Substitutions in a minibinder against a Pseudonocardiaceae SH3 domain-containing protein

The target was an SH3 domain-containing protein from Pseudonocardiaceae, possibly just one domain of it.

Target sequence: MGTRLRKFGAGLAAFMLATTGASIFTASPAVAAVPCGPSAPDKDTRIAQTVNKDPRFPLGVQMRTGPGLNCDPIVRVPWEAWVDLNCFRRGDSVNGVTTWSAVRFAQHFGWISDYHLSGQGSNFNCG

Starting binder: QQQEEENKKEMKELEKKYKEIKKKYGNLKSSDPEKQKENAEKWNKALEEYQKEYEALMKKISQ

Folding the sequences together gives this model.
């Protein structure tokens, strides 16, 4: 038993290296940021009206550069305004609604949560 | 104090303007799709003007 220190040191290092496979345990579901600026082909010929379901924001609903709360704001679309629908994509949840429609309002084009669109927004997936 | 009373008065005028805009433009309908889009554009334009006035008043109040 001449090399007890070497035996303990090697065993400890080997076990710690073997347990670095615990990186599998860091596979906790991380919510990836929603891509901003996704394509939105004009698949829907309908218009929808914005619906005020949030009295904290009397000016209107935020239009964004993509279907997520991380995407840059474009303009606040007044409540009850009509918007031209293109298509929908899945994105961030807004009060339990995970779909967003790509819409045109005046000279602006962007994304609004279907939570705030009449008829639940577009019926056509952007693809 | 004097500013607060002016702000309340301006808010009432905005509410009155919204009601007038809705009466004039809010219920226009047509079975013609092109005419329906024209009506929606008139309504939207009036709402944008209202929104700008509302935003300006809120900025004034918050100063």
């Amino acid at each position: 038993m001449g090399t007890r220190l070497r035996k303990f040191g090697a065993g400890l290092a080997a076990f710690m290296l073997a347990t670095t496979g615990a990186s599998i345990f860091t596979a906790s579901p991380a919510v990836a940021a929603v891509p901003c600026g996704p394509s939105a082909p004009d698949k829907d010929t309908r218009i929808a009206q914005t619906v005020n379901k949030d009295p904290r924001f009397p000016l209107g609903v935020q239009m964004r550069t993509g279907p997520g709360l991380n995407c840059d704001p474009i303009v606040r679309v007044p409540w009850e305004a009509w918007v031209d629908l293109n298509c929908f994509r899945r994105g961030d949840s807004v009060n339990g609604v995970t779909t967003w429609s790509a819409v045109r309002f005046a000279q602006h084009f962007g994304w609004i949560s279907d939570y705030h669109l009449s008829g639940q927004g577009s019926n056509f997936n952007c693809g | 104090q004097q500013q607060e009373e002016e702000n309340k008065k301006e808010m009432k005028e905005l509410e009155k303007k919204y009601k007038e805009i809705k009466k004039k433009y809010g219920n226009l309908k047509s079975s013609d799709p092109e005419k329906q889009k024209e009506n929606a554009e008139k309504w939207n334009k009036a709402l944008e003007e209202y929104q700008k006035e509302y935003e300006a008043l809120m900025k004034k109040i918050s100063q």

Every structure and binding effect described here is a computed prediction rather than a measurement.

Step 1 tried Tyr18→Asn + Lys22→Ile on the starting binder, the first template. Both old residues, on the binder's first helix, held target Glu80, the tyrosine by a hydrogen bond and the lysine by a salt bridge. Computed binding went down sharply, and no reliable pose emerged. Asparagine is probably too short to reach the carboxylate, and isoleucine cannot pair with it.

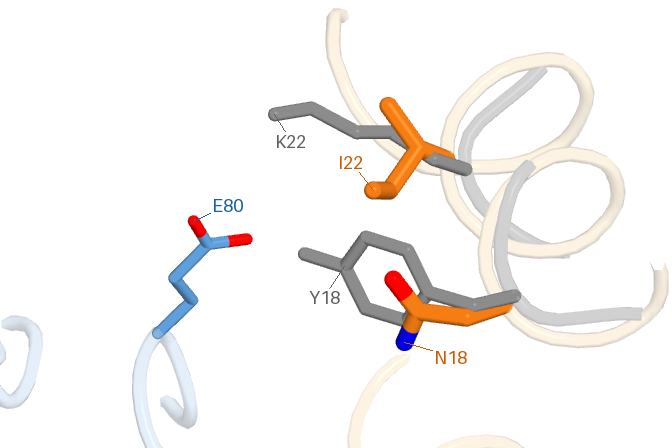
Tyr18→Asn and Lys22→Ile laid onto the template's pose near target Glu80, with old side chains gray, new ones orange and target residues blue. Only one of the repeated predictions is pictured each time, with dashes for its possible hydrogen bonds; the description keeps to bonds found in a majority of the models.

Step 2 combined Glu15→Lys + Asn27→Asp + Gln51→Met. Only Gln51, on the second helix, had steady target contacts, hydrogen bonding to the backbone of Leu59 and Arg76 and resting on Pro78. The variant was predicted to bind more weakly. The pose shifted, and Met51 lay against the same three residues without the hydrogen bonds. The other two positions still made no steady contact, so the cause was unclear.

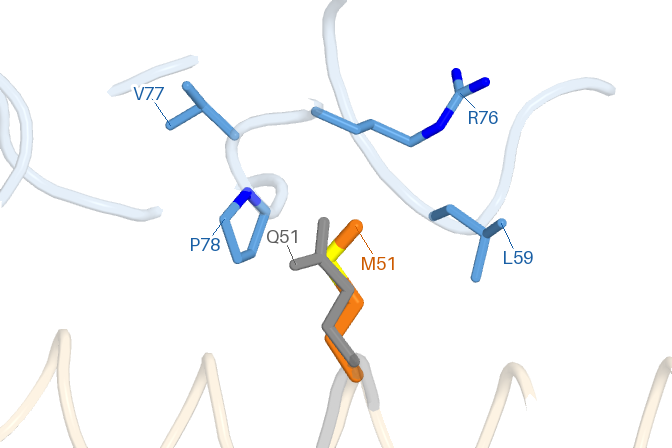
Gln51→Met beside target Leu59, Arg76, Val77 and Pro78.

In step 3, Gln51→Arg + Glu55→Asp replaced that glutamine and a glutamate lying against target Leu59. The pair was predicted to impair binding severely, leaving the binder's placement uncertain. Arginine may have been a poor fit for a largely nonpolar patch near target Arg76, while aspartate offered Leu59 less carbon to rest on.

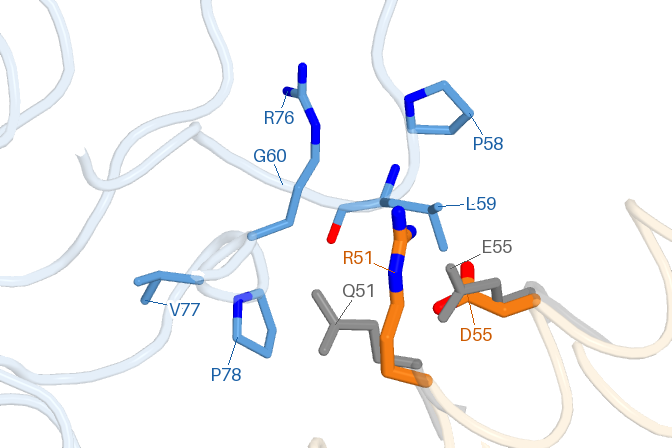
Gln51→Arg and Glu55→Asp laid onto the template's pose, around target Leu59, Arg76 and Pro78.

Step 4, Lys22→Arg + Gln51→Phe, changed the salt bridge partner of target Glu80 and the glutamine bonded to the target backbone. Computed binding stayed about level, and the template was retained. Arg22 kept the bridge, Phe51 covered target Leu59 and Pro78, and binder Leu28 picked up target Trp82. Nonpolar contact apparently could make up for the glutamine's hydrogen bonds.

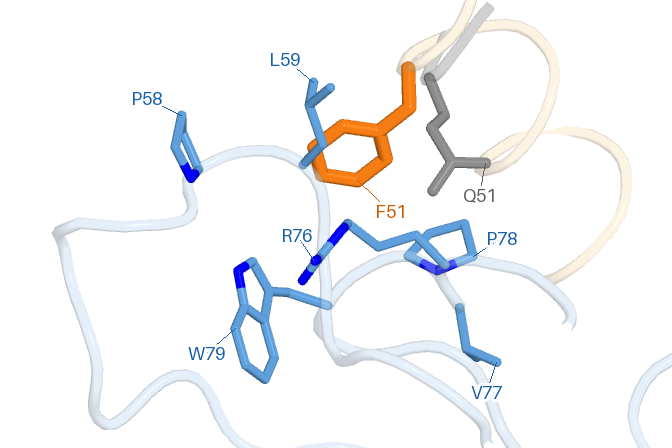
Gln51→Phe with target Leu59, Arg76, Pro78 and their neighbours.

Step 5 was Lys22→Arg + Asn44→Leu + Gln51→Phe, the previous pair with one addition. Asn44, in the middle of the second helix, nestled against target Ala81, Trp82 and Phe105 and hydrogen bonded to the Trp82 backbone. This design was predicted to bind far more weakly, with no dependable pose. Comparison with step 4 pinned the loss on Asn44→Leu. Leucine is similar in size but cannot make that bond, and it probably left a backbone polar group covered without a partner.

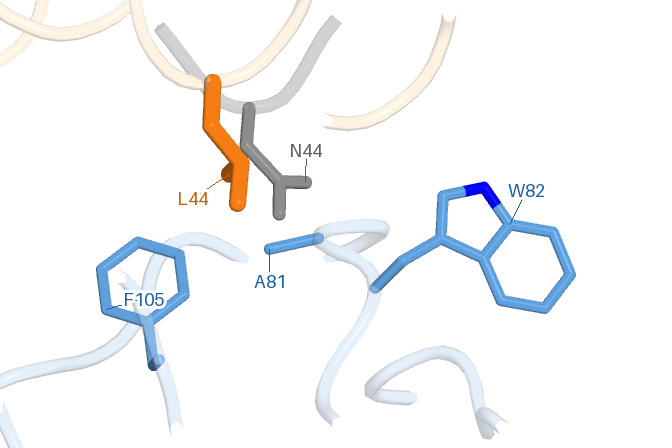
Asn44→Leu laid onto the template's pose at target Ala81, Trp82 and Phe105.

Lys37→Arg + Trp43→Leu made up step 6. Lys37 touched target Ile47 and formed a salt bridge with Asp84, while Trp43 hydrogen bonded to the backbone of target Glu80. Computed binding went down steeply. Arg37 kept the bridge and bonded to the target's Thr45 backbone, but Leu43 only grazed target Gln49, Glu80 and Trp82, and binder Tyr18 lost its bond to Glu80. Removing the indole, with its bulk and NH donor, was the likelier cause.

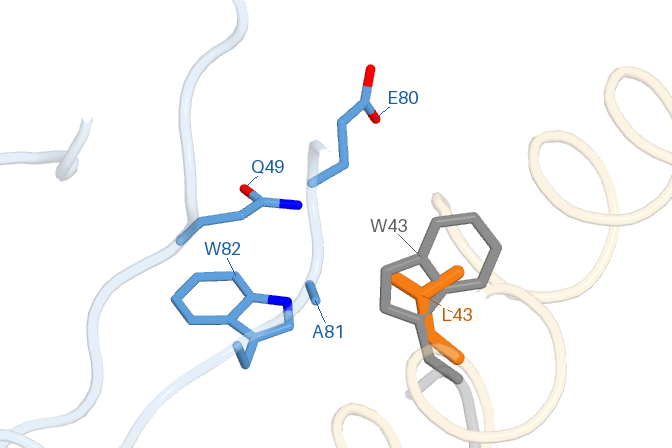
Trp43→Leu beside target Gln49, Glu80, Ala81 and Trp82.

Step 7 introduced Lys37→Tyr + Ala40→Leu, replacing the lysine at target Ile47 and Asp84 and an alanine resting on target Trp82. A large drop in computed binding followed, and the model could not place the binder with confidence. Tyrosine gave up the charge pairing, and branched leucine may have crowded Trp82.

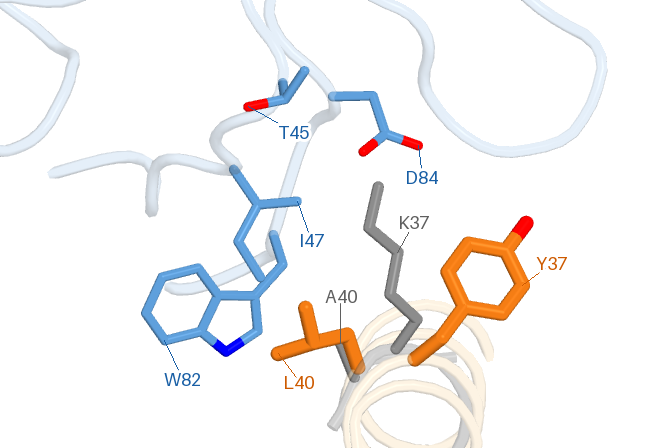
Lys37→Tyr and Ala40→Leu laid onto the template's pose near target Ile47, Trp82 and Asp84.

For step 8, Glu48→Trp + Gln51→Trp replaced a glutamate against target Phe105 and the glutamine at target Leu59, Arg76 and Pro78. Predicted binding was essentially unchanged, so the template stayed. Trp48 reached Pro78 as well as Phe105, and Trp51 touched all three of the glutamine's partners, keeping the Leu59 backbone bond. However, binder Asn44 lost Phe105 and Glu55 lost Leu59, suggesting that the big rings cost about as much as they added.

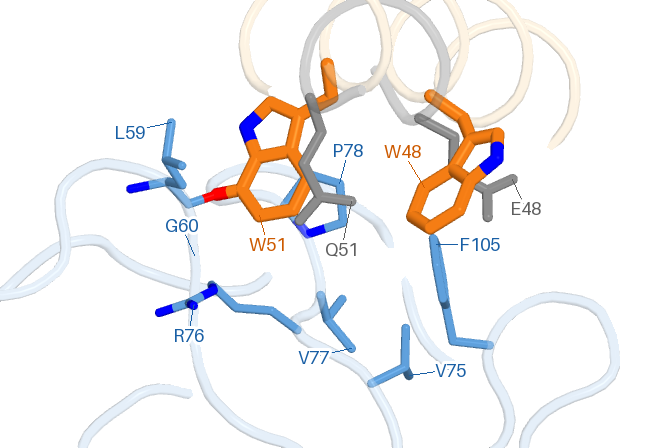
Glu48→Trp and Gln51→Trp over target Leu59, Arg76, Pro78 and Phe105.

Step 9 shortened two side chains with Asn44→Ser + Glu48→Asp. Both had touched target Phe105, and Asn44 also held the Trp82 backbone. The variant was predicted to bind much more weakly and had no trustworthy pose. Serine can hydrogen bond but probably fell short, and aspartate would bring little nonpolar surface to Phe105.

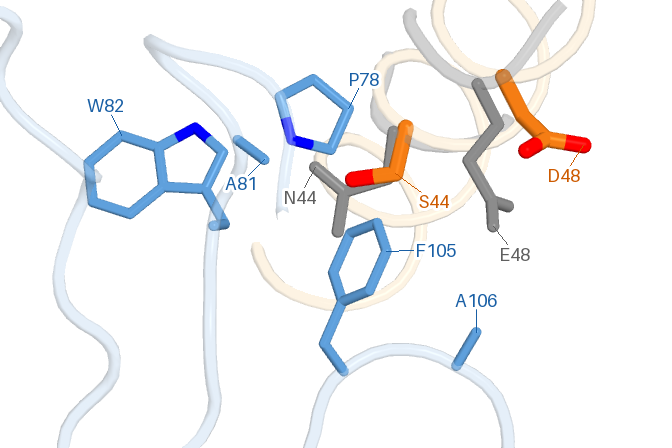
Asn44→Ser and Glu48→Asp laid onto the template's pose around target Ala81, Trp82 and Phe105.

In step 10, Lys22→Asn + Lys37→Asn exchanged the lysines paired with target Glu80 and Asp84. This was predicted to impair binding heavily, and no clear pose was found. Short, neutral amides could replace neither salt bridge, although the result did not show which mattered more.

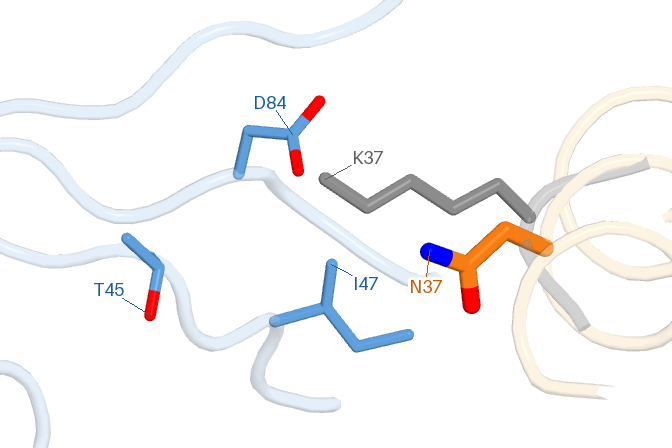
Lys37→Asn laid onto the template's pose near target Thr45, Ile47 and Asp84.

Step 11 tested Asn44→Met + Tyr54→Val, at the asparagine bonded to target Trp82 and a tyrosine covering the target's loop residues Pro58 and Leu59. Computed binding went down a long way. The binder shifted, Met44 had no steady contact, and Val54 kept only Leu59. Binder Ala40 lost Trp82, Gln51 its bond to Leu59, and Glu55 its contact there. That spread of losses suggested Asn44 had helped position the whole helix, though the valine may have contributed.

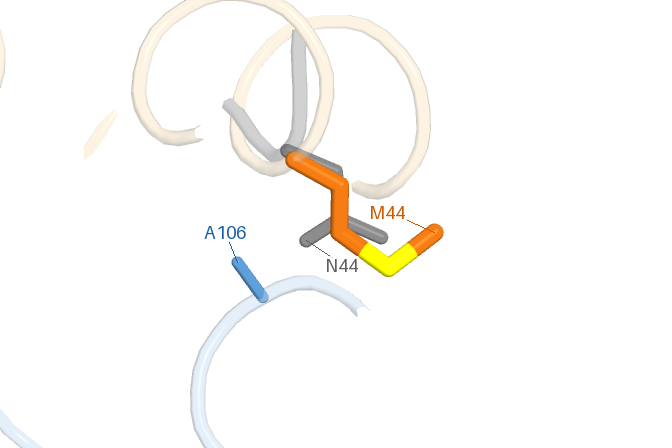
Asn44→Met near target Ala106, with the old binder laid onto the new pose.

Step 12 paired Glu48→Tyr + Gln51→Met, replacing the glutamate on target Phe105 and the glutamine at target Leu59, Arg76 and Pro78. The design was predicted to bind more tightly and became the template. Tyr48 spread across target Val75, Pro78 and Phe105, Met51 lay on Leu59, Arg76 and Pro78, and binder Trp43 gained packing against Glu80. A ring and a flexible nonpolar chain plausibly suited this hydrophobic patch. Met51 had also appeared in the setback of step 2, so its benefit, if any, may have depended on the accompanying substitutions.

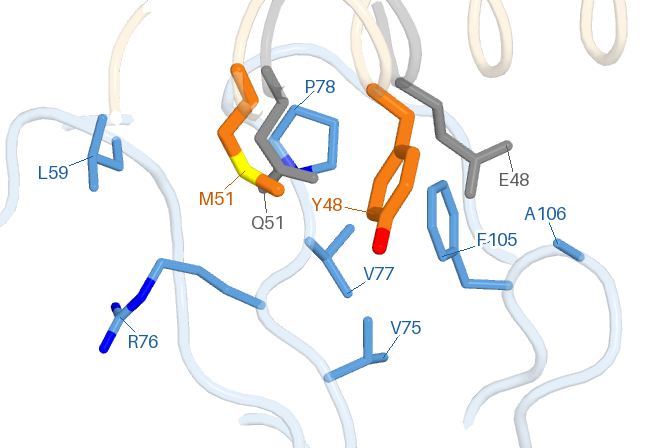
Glu48→Tyr and Gln51→Met against target Leu59, Val75, Arg76, Pro78 and Phe105.

Step 13 applied Ala40→Leu + Asn44→Leu + Tyr48→Leu to the new template. The old residues together covered target Val75, Pro78, Ala81, Trp82 and Phe105, with Asn44 supplying its backbone bond. Computed binding went down drastically, without a credible pose. Given step 5, Leu44 could have been enough to explain it, so little could be learned about the other two leucines.

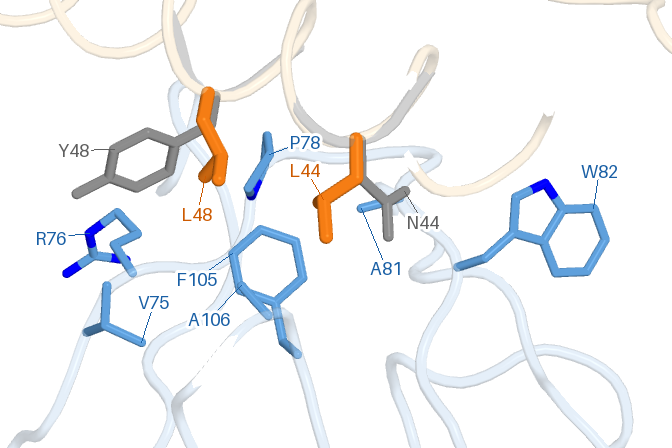
Asn44→Leu and Tyr48→Leu laid onto the template's pose, around target Val75, Pro78, Trp82 and Phe105.

Step 14 was Tyr48→Gln + Met51→Phe + Glu55→Ser, along the stretch facing target Phe105, Val75, Pro78, Arg76 and Leu59. These substitutions were predicted to impair binding. Gln48 kept only Phe105, Phe51 missed Arg76, Ser55 still touched Leu59, and binder Trp43 lost its packing on Glu80. Thinner coverage of the hydrophobic patch was the likely reason.

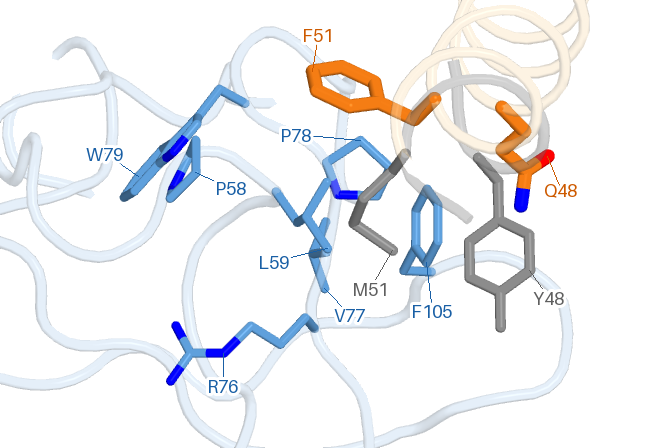
Tyr48→Gln and Met51→Phe near target Leu59, Arg76, Pro78 and Phe105.

Step 15 brought Lys37→Arg + Ala40→Met + Tyr54→Lys. In this template Lys37 no longer had a steady target contact, Ala40 touched target Trp82, and Tyr54 touched only target Leu59. Computed binding went up, and all three were carried into the next template. Met40 spanned target Ile47 and Trp82, Arg37 made no steady contact, and Lys54 stayed on Leu59, while binder Met58 gained target Pro58 and Leu59. The added nonpolar contact at both ends probably helped, but no single substitution could be credited.

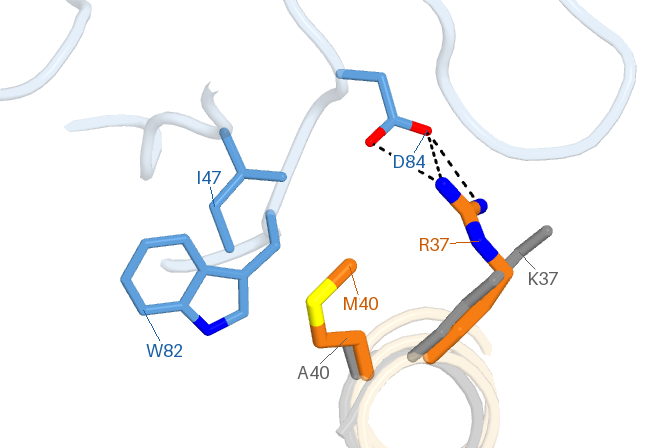
Lys37→Arg and Ala40→Met beside target Ile47, Trp82 and Asp84.

In step 16, Met40→Trp + Leu47→Arg + Met51→Glu changed three nonpolar residues. Met40 had covered target Ile47 and Trp82, binder Leu47 sat on target Pro78, Glu80 and Ala81, and Met51 lay across target Leu59, Arg76 and Pro78. The variant was predicted to bind far more weakly, and its pose was unresolved. Burying two charges around Pro78 was probably costly, and tryptophan may have been too bulky.

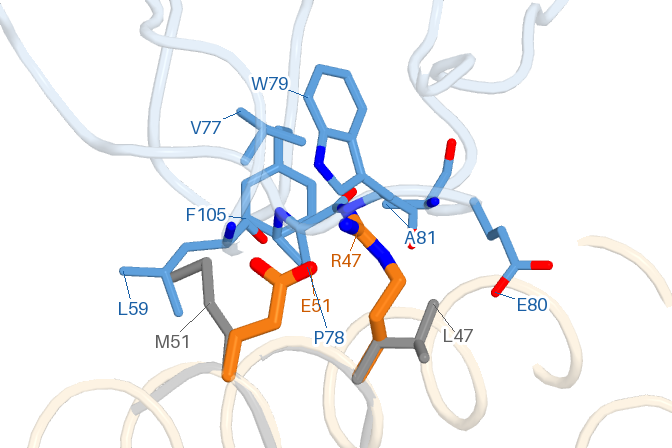
Leu47→Arg and Met51→Glu laid onto the template's pose around target Leu59, Pro78, Glu80 and Ala81.

Step 17 made Arg37→Ala + Lys54→Phe + Glu55→Ala. Arg37 had no steady partner, and the other two touched target Leu59. Computed binding went down. Phe54 and Ala55 both still met Leu59, and Ala37 remained without a steady contact, so the contacts did not explain the decline.

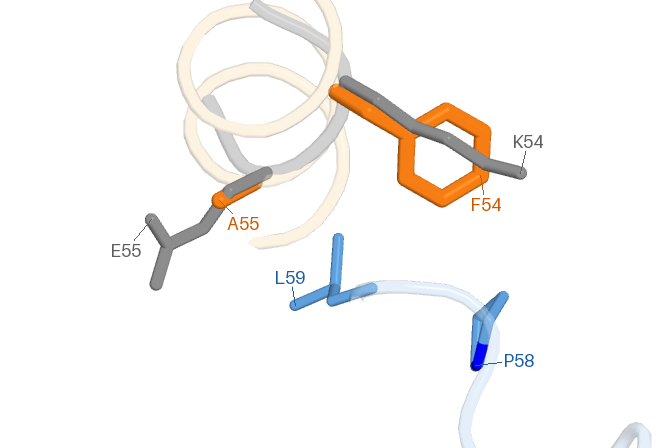
Lys54→Phe and Glu55→Ala next to target Pro58 and Leu59.

Step 18 tried Met40→Gln + Asn44→Thr + Tyr48→Glu, at the residues covering target Ile47, Trp82, Phe105 and the Val75 and Pro78 patch. The set was predicted to impair binding greatly, with no convincing pose. Threonine probably could not reproduce the asparagine's backbone bond, and the other two traded nonpolar surface for polar groups.

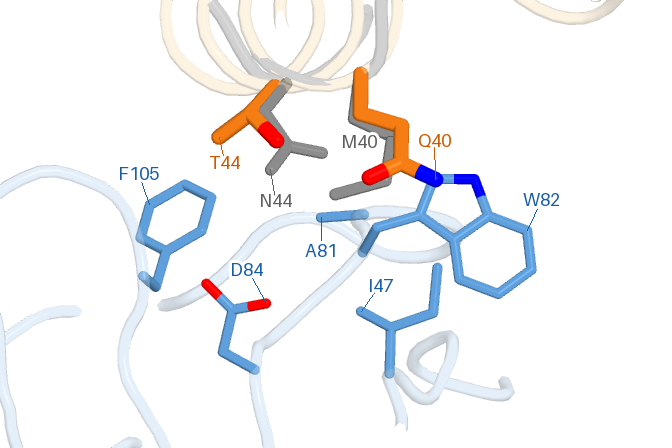
Met40→Gln and Asn44→Thr laid onto the template's pose near target Ile47, Ala81, Trp82 and Phe105.

The best design overall was the template from step 15, carrying Lys37→Arg + Ala40→Met + Glu48→Tyr + Gln51→Met + Tyr54→Lys. It was predicted to bind far more tightly than the start, with a confidently modelled interface.

Final binder: QQQEEENKKEMKELEKKYKEIKKKYGNLKSSDPEKQRENMEKWNKALYEYMKEKEALMKKISQ

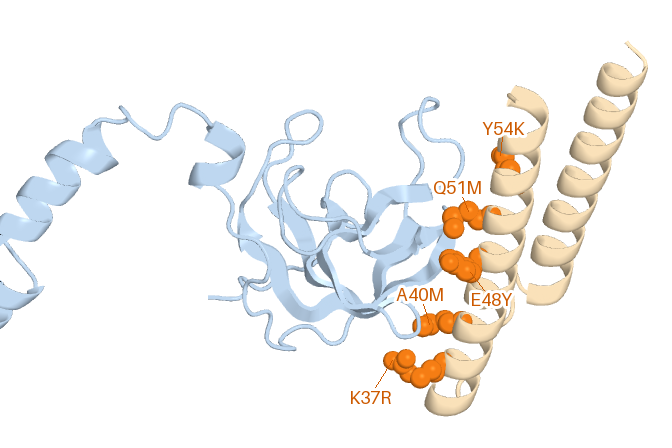
The whole final complex, with the target pale blue, the binder pale orange and side chains that differ from the start as orange spheres.

For this target, the predictions favored a polar core of hydrogen bonds flanked by nonpolar contact. Binder Asn44, bonded to the target's Trp82 backbone, had the clearest support, since every design replacing it fared much worse and one comparison isolated it. Target Glu80 was best served by Tyr18, a long positive side chain at 22, and Trp43 on its backbone.

Around that core, the predictions favored Met40 over target Ile47 and Trp82, Leu47 on Pro78 and Ala81, Tyr48 across Val75, Pro78 and Phe105, and Met51 along Leu59, Arg76 and Pro78. Binder Lys54, Glu55 and Met58 completed the cover of the target's Leu59 loop, while the original salt bridge to Asp84 was absent from the best design. Choices to avoid, mostly judged from combined substitutions, were replacing Asn44 or Trp43, stripping Glu80 of its partners, putting charges at 47 or 51, and placing leucine or tryptophan at 40. Sheer bulk was not enough either, as tryptophans at both 48 and 51 brought no predicted gain.